# Changes to a nanobody against a luciferase-like domain-containing protein

The target is a bacterial luciferase-like domain-containing protein.

Target sequence: MEQLGKTTRPIGIHSPGFVATTDAEAQETLWPHYQTMFGRLGRERGWLPTTKDRYLEEIHHGSLYVGSPETVAKKIATTMRDLKIQRFDMKYSTGPVPHQALLTCIQLYGEKVIPMVHELLKA

Starting nanobody, numbered sequentially rather than by an antibody scheme: EVQLVESGGGLVQAGGSLRLSCAASGSLRLMRYMGWYRQAPGKQRVVVASISRSGFIEYSNSVKGRFTISRDNAKNTVYLQMNSLKPEDTAVYYCWLFNYNDREYWGQGTQVTVSS

The two are predicted to dock like this:
């Protein structure tokens, strides 16, 4: 029905994530920092306690983009198709991740994840 | 914009049951969680139960085994079946929705009062 003669903006999300060489490395590196950040916030906001089960559920089925470049790229592409969004930004600053691990994450995201997402969305 | 409308609250004797409903409308494409919080007078609003977009369910320890959250996706509605109610369950119960951009939406609340 709606014809848009007005300004239309792309729909996007930005979600926490962390990229490392392997899924296991990414999950293990981020977990203690995720737990610290969200444990503190959850107590202040009345959320359920942060558990490993919910962390893994968020990684596998939720809004936490953690893993190897291939795993993360596939999840981002799936999310963008399922939610019909045009823009995805990763929030790298979830918790006090060590500086070198963060720099490596940013490099893998830009050099491997982003190009893979573009290729996956062409399919 | 998201609107949440709760119903089903009321006065009930200890040991009784109530079923709360929350109908969601508006821009629901980015929904990530829906759930129920409650707030007793002078207390912080705290979670009771949540259900994720994928169907992952969690309960606070105080209600496990007594309360059941469920969702009807066709109606965009979540339910909270509350059994074996206790006076300490007395509170305003709020429907809650959390989306992929970390936005929270709240219903206006429905009072549940459990008499001894």
């Amino acid at each position: 029905m709606e014809q848009l003669g007005k300004t239309t903006r792309p729909i996007g999300i930005h979600s926490p994530g962390f990229v490392a060489t392997t899924d296991a490395e990414a999950q293990e590196t981020l977990w203690p920092h995720y737990q610290t950040m969200f444990g503190r916030l959850g107590r202040e906001r009345g959320w359920l306690p942060t558990t490993k089960d919910r962390y893994l559920e968020e990684i596998h089925h939720g809004s936490l983009y953690v893993g190897s470049p291939e795993t993360v790229a596939k999840k981002i592409a799936t999310t963008m198709r399922d939610l019909k969004i045009q823009r995805f930004d990763m929030k790298y600053s979830t918790g006090p991740v060590p500086h070198q691990a963060l720099l490596t994450c940013i490099q893998l995201y830009g050099e491997k994840v982003i190009p893979m997402v573009h290729e996956l969305l062409k399919a | 914009e998201v609107q949440l409308v709760e119903s089903g609250g009321g006065l009930v004797q200890a040991g009784g049951s109530l079923r709360l409903s929350c109908a969601a409308s508006g821009s629901l494409r980015l929904m990530r969680y829906m759930g129920w919080y409650r707030q007793a007078p002078g207390k912080q609003r705290v979670v009771v139960a949540s259900i994720s977009r994928s169907g992952f369910i969690e309960y606070s320890n105080s209600v496990k085994g007594r309360f059941t959250i469920s969702r009807d996706n066709a109606k965009n509605t979540v339910y909270l079946q509350m059994n074996s109610l206790k006076p300490e369950d007395t509170a305003v119960y709020y429907c809650w929705l959390f989306n992929y951009n970390d936005r929270e939406y709240w219903g206006q609340g429905t009072q549940v009062t459990v008499s001894s």

Every structure and every verdict on binding here comes from computation, not measurement.

Step 1. S50Y and S54D change the binder's CDR2, where Ser50 grazes target Leu48 and Ser54 hydrogen-bonds to target Glu57. The pair ranks worse than the starting design, which remains the reference. Tyr50 makes only glancing contact, and Asp54 gives up the hydrogen bond to lie against target His61. A carboxylate is probably unwelcome so near Glu57, though the tyrosine's bulk may also matter.

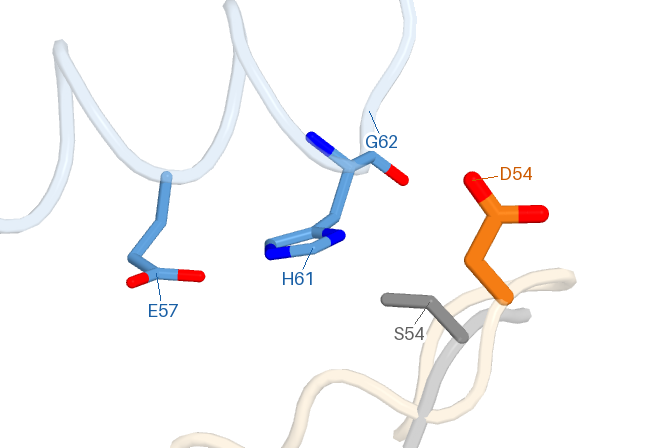
S54D with target Glu57, His61 and Gly62, showing the old side chain in gray, the new one in orange and target residues in blue. Only one of the repeated predictions is pictured each time, with dashes for its possible hydrogen bonds; the description keeps to bonds found in a majority of the models.

Step 2. L30S in CDR1 and Y100Q in CDR3 replace two residues that rest on target Ile13 and Leu83. The predicted effect is negative. Ser30 has no lasting contact, and Gln100 gains a hydrogen bond to target Ser15 but leaves Leu83. Smaller, more polar side chains seem to cover this hydrophobic patch poorly.

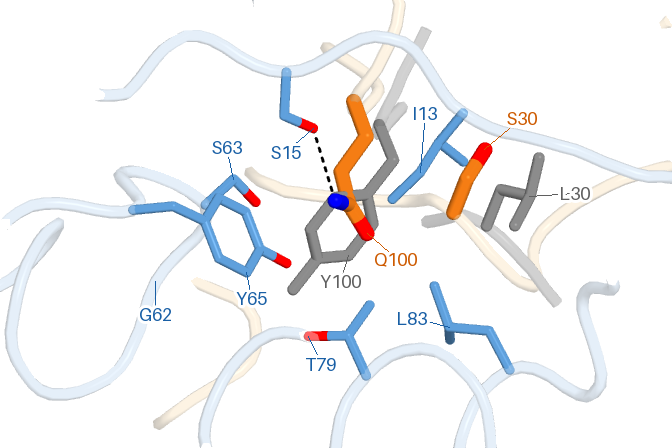
Y100Q and L30S, with target residues including Ile13, Ser15 and Leu83.

Step 3. Y33W, S54K, Y59F and D102H span all three CDRs. The old residues respectively hydrogen-bond to the target's Glu58 and Glu57, brush its Leu48 and form a salt bridge with its Lys91. This variant ranks far worse. Trp33 keeps its hydrogen bond, but Lys54 settles against target His61 and His102 against target Pro16, while binder Asn101 loses contact with target Gly12 and Ile13. The lost polar links may add up.

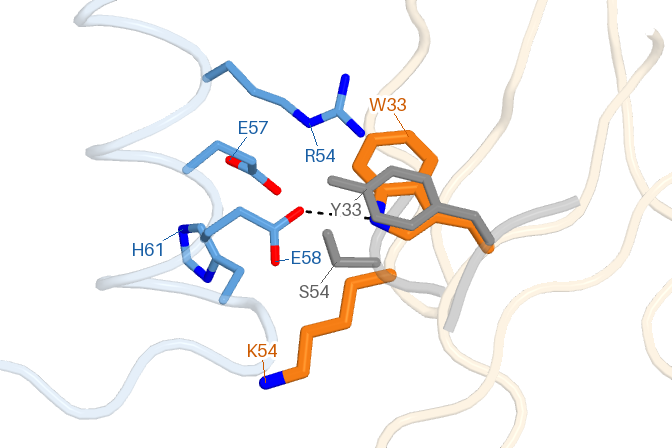
Y33W and S54K beside target Arg54, Glu57, Glu58 and His61.

Step 4. Y100W and E104D both fall in CDR3, where Tyr100 lies against target Ile13, Ser63 and Leu83, and Glu104 just reaches target Trp47. The design ranks better and becomes the reference. Trp100 keeps the tyrosine's contacts, adds target Gly62 and hydrogen-bonds to target Tyr65, while Asp104 has no stable partner. The larger ring plausibly fills the site more completely, although neither change is tested alone.

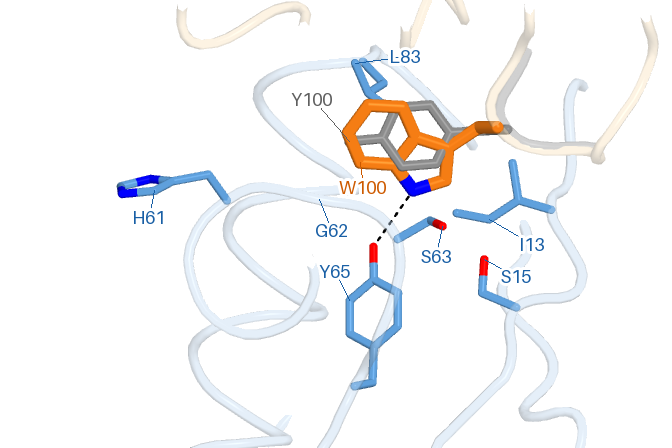
Y100W among target residues including Ile13, Gly62, Tyr65 and Leu83.

Step 5. Y33D, S54H, Y59W and D102F revisit the binder positions facing target Glu58, Glu57, Leu48 and Lys91, respectively. Together they are predicted to be very harmful. His54 and Trp59 behave much like their predecessors, and Phe102 trades the salt bridge for contact with target Pro16, Phe38 and Ser63. Asp33 puts a negative charge beside target Glu58, and repulsion in place of a hydrogen bond is a likely cost.

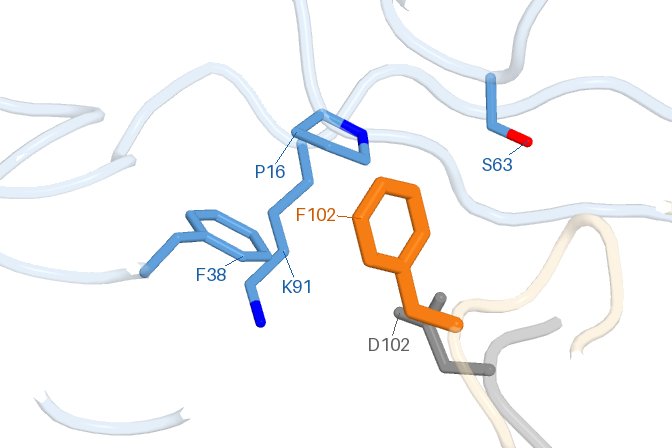
D102F with target Pro16, Phe38, Ser63 and Lys91.

Step 6. L30E comes with E58S in CDR2. Leu30 sits at the hydrophobic patch of target Ile13 and Leu83, while the binder's Glu58 leans on target Leu48 and forms a salt bridge with target Arg54. The result ranks far worse. The binder can no longer be placed reliably, so its new contacts are unknown. Charging a hydrophobic contact and removing a salt bridge could each be costly.

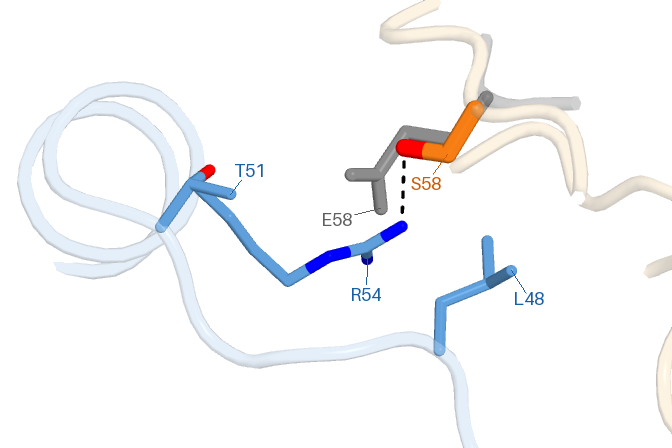
E58S with target Leu48, Thr51 and Arg54.

Step 7. R53P alters a CDR2 residue that skims target Leu83, and N101Y a CDR3 residue that touches target Ile13 and hydrogen-bonds to the backbone of target Gly12 and His14. The predicted effect is strongly negative, and no trustworthy model of the complex emerges. Tyrosine probably cannot reproduce the compact amide's hydrogen bonds, and proline may distort CDR2.

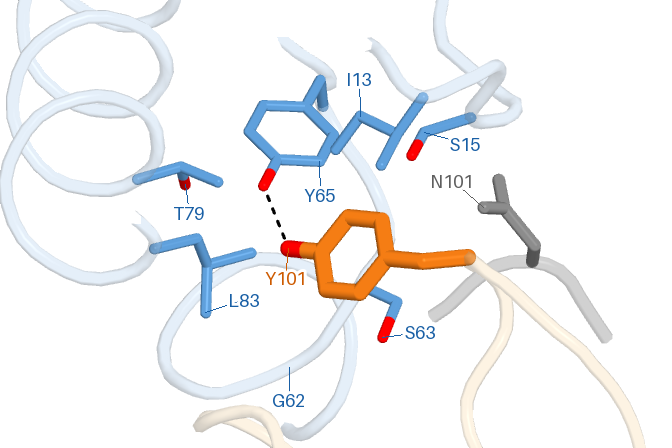
N101Y with target residues including Ile13, Ser15 and Ser63.

Step 8. S52N and N99D change CDR2's Ser52, which hardly reaches target Glu57, and CDR3's Asn99, which has no regular target partner. The pair is predicted to be helpful and joins the reference. Asn52 now lies against Glu57 and hydrogen-bonds to it, while Asp99 stays out of contact. The amide's longer reach is the visible explanation, but an indirect effect of Asp99 remains possible.

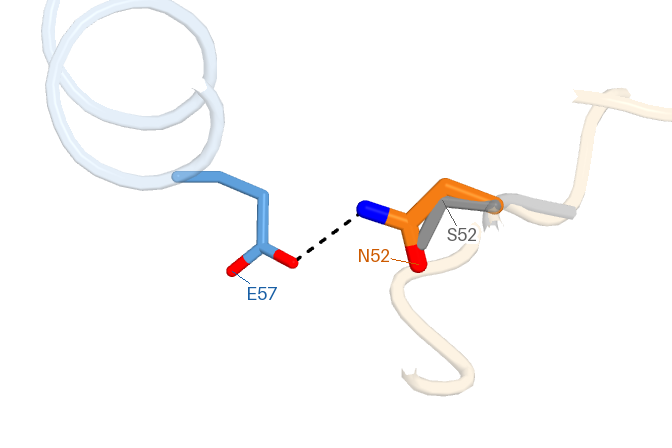
S52N beside target Glu57.

Step 9. F56R replaces a CDR2 ring lying across target Asp53, Arg54 and Glu57, and D102N replaces the acid paired with target Lys91. This design ranks worse. Arg56 still touches Glu57 but forms no salt bridge and sits near the positive Arg54, while Asn102 loses Lys91. Uncompensated repulsion and the missing ion pair may both contribute.

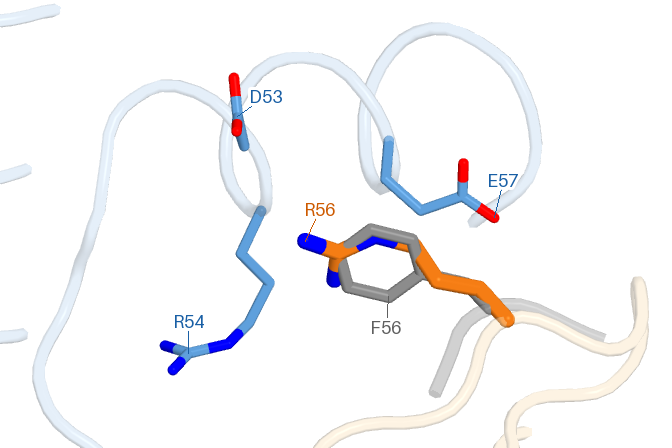
F56R with target Asp53, Arg54 and Glu57.

Step 10. Y33H, E58K, Y59L and F98L come together. In the reference, Tyr33 hydrogen-bonds to target Glu58, binder Glu58 pairs with target Arg54, and Tyr59 and CDR3's Phe98 lightly touch target Leu48 and Trp47, respectively. The set ranks far worse. Lys58 finds a salt bridge with target Glu58, but His33 scarcely meets that residue and binder Asn52 loses its bond to target Glu57. The new ion pair apparently cannot replace the original network.

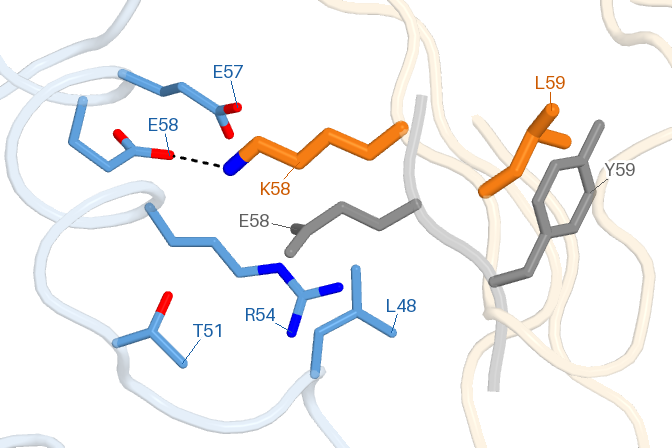
E58K and Y59L with target Leu48, Thr51, Arg54, Glu57 and Glu58.

Step 11. N52Y, F56I and E58D alter the CDR2 face that meets target Leu48, Asp53, Arg54 and Glu57, while D104E restores a glutamate at a position currently out of contact. The combination is predicted to be very harmful. Asp58 keeps the bridge to Arg54, and Glu104 gains one to target Arg45. However, Tyr52 now hydrogen-bonds to target Glu58, and binder Arg32 and Tyr33 both lose their bonds to it, suggesting that the large ring displaces them.

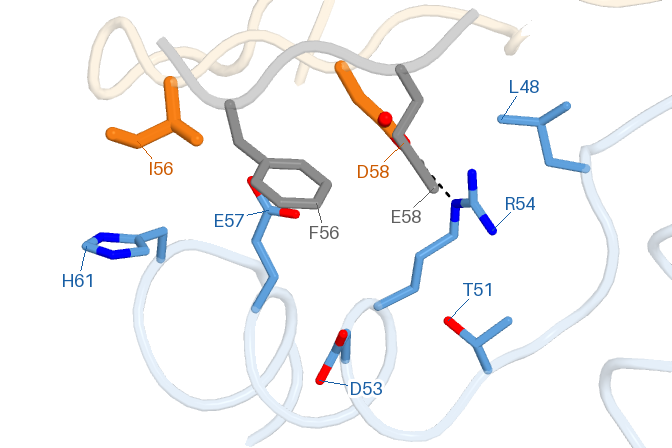
E58D and F56I with target residues including Leu48, Arg54, Glu57 and His61.

Step 12. R32Q and E58F change two charged residues: CDR1's Arg32 pairs with target Glu58 and hydrogen-bonds to target Ser63, and binder Glu58 pairs with target Arg54. The variant ranks far worse, with a binding geometry too uncertain to read. Neither replacement can form a salt bridge, which is the likeliest reason.

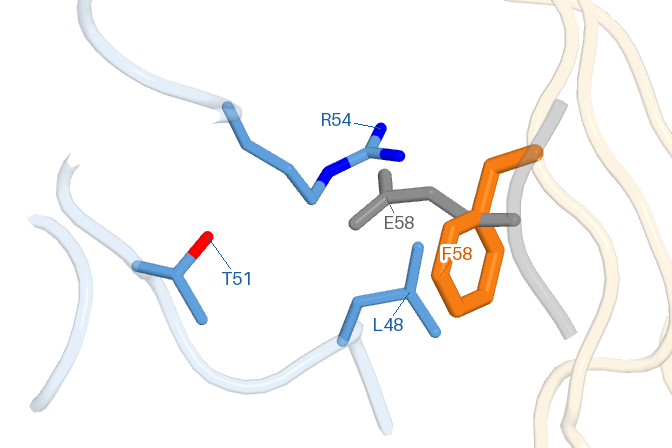
E58F with target Leu48, Thr51 and Arg54.

Step 13. S50A and F98N are combined with F56R and D102N. Ser50 has no consistent contact, Phe98 grazes target Trp47, Phe56 covers target Asp53, Arg54 and Glu57, and Asp102 pairs with target Lys91. The predicted effect is positive, and all four enter the reference. Ala50 and binder Tyr33 now nestle against Trp47, and Arg56 forms salt bridges with Asp53 and Glu57, though still near Arg54. Asn98 and Asn102 make little or no contact. Only S50A and F98N distinguish this from step 9, so one or both turn the result, perhaps by letting the binder settle differently around Trp47.

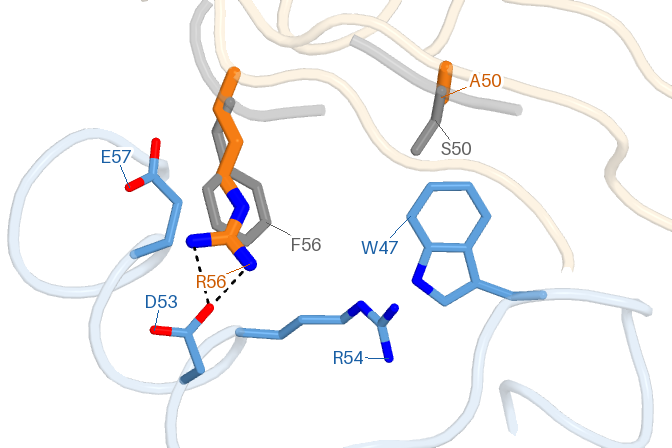
F56R and S50A with target Trp47, Asp53, Arg54 and Glu57.

Step 14. R32G and Y59R replace the arginine paired with target Glu58 and the tyrosine at the edge of target Leu48. The design ranks far worse and yields no dependable placement on the target. Losing the salt bridge and loosening CDR1 with glycine could explain this, though Arg59 may share the blame.

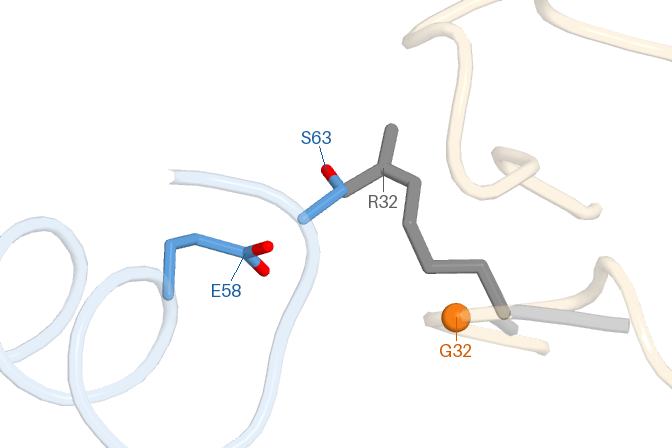
R32G with target Glu58 and Ser63.

Step 15. R32Y and Y59H act on the same two residues, facing target Glu58 and Leu48. They are predicted to be harmful, though less so than the previous pair. Tyr32 hydrogen-bonds to target Glu58 and rests against it and target Gly62, while His59 remains peripheral. A neutral hydrogen bond seems only a partial substitute for the salt bridge.

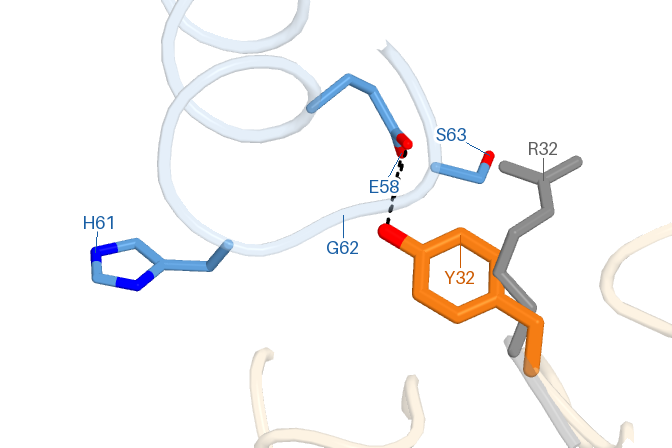
R32Y with target Glu58, His61, Gly62 and Ser63.

Step 16. Y33F and R56G change Tyr33, which touches target Trp47 and hydrogen-bonds to target Glu58, and Arg56, which bridges target Asp53 and Glu57. The pair ranks worse, so the reference stands. Phe33 keeps Trp47 but lacks the hydroxyl, Gly56 makes no lasting contact, and binder Ser54 loses its bond to Glu57. The cost probably lies in these missing polar interactions.

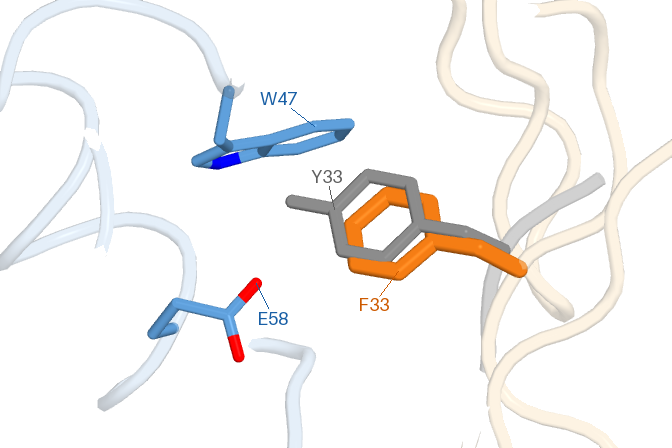
Y33F with target Trp47 and Glu58.

The best design is that of step 13, carrying S50A, S52N, F56R, F98N, N99D, Y100W, D102N and E104D. It ranks far better than the start, and its interface is predicted with confidence.

Final sequence: EVQLVESGGGLVQAGGSLRLSCAASGSLRLMRYMGWYRQAPGKQRVVVAAINRSGRIEYSNSVKGRFTISRDNAKNTVYLQMNSLKPEDTAVYYCWLNDWNNRDYWGQGTQVTVSS

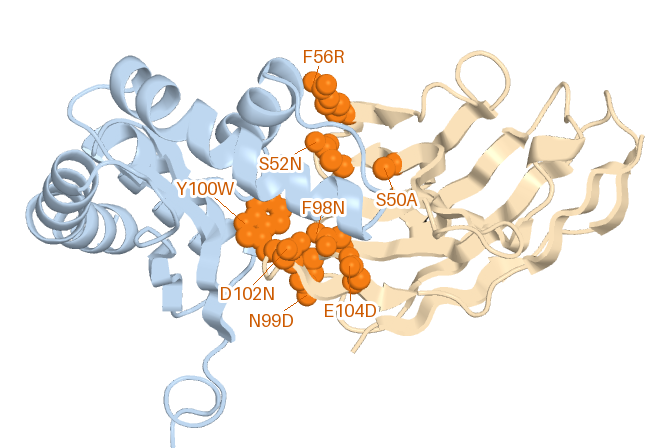
The final complex, with the target in pale blue, the binder in pale orange and side chains that differ from the start as orange spheres.

Because changes always come in groups, preferences at single positions are inferences. The predictions favor hydrophobic cover for target Ile13 and Leu83, supplied by binder Leu30 and a large aromatic such as Trp100, with the small amide of Asn101 bonding to the adjacent target backbone. Around target Trp47 they favor binder Ala50 and Tyr33, alongside the unchanged framework Val47, which also makes a backbone hydrogen bond to target Gly46.

Along the target's charged helix, they favor complementary partners: binder Arg32 and Tyr33 for target Glu58, small hydrogen-bond donors at binder 52 and 54 for target Glu57, and binder Glu58 for target Arg54. Binder Arg56 suits target Asp53 and Glu57, but is favored only in the company of Ala50 and Asn98. The salt bridge from binder 102 is dispensable in that setting. The predictions argue against acids at binder 33 or 54, polar replacements at 30 or 100, bulky rings at 52 or 101, and giving up the charges at 32 and 58.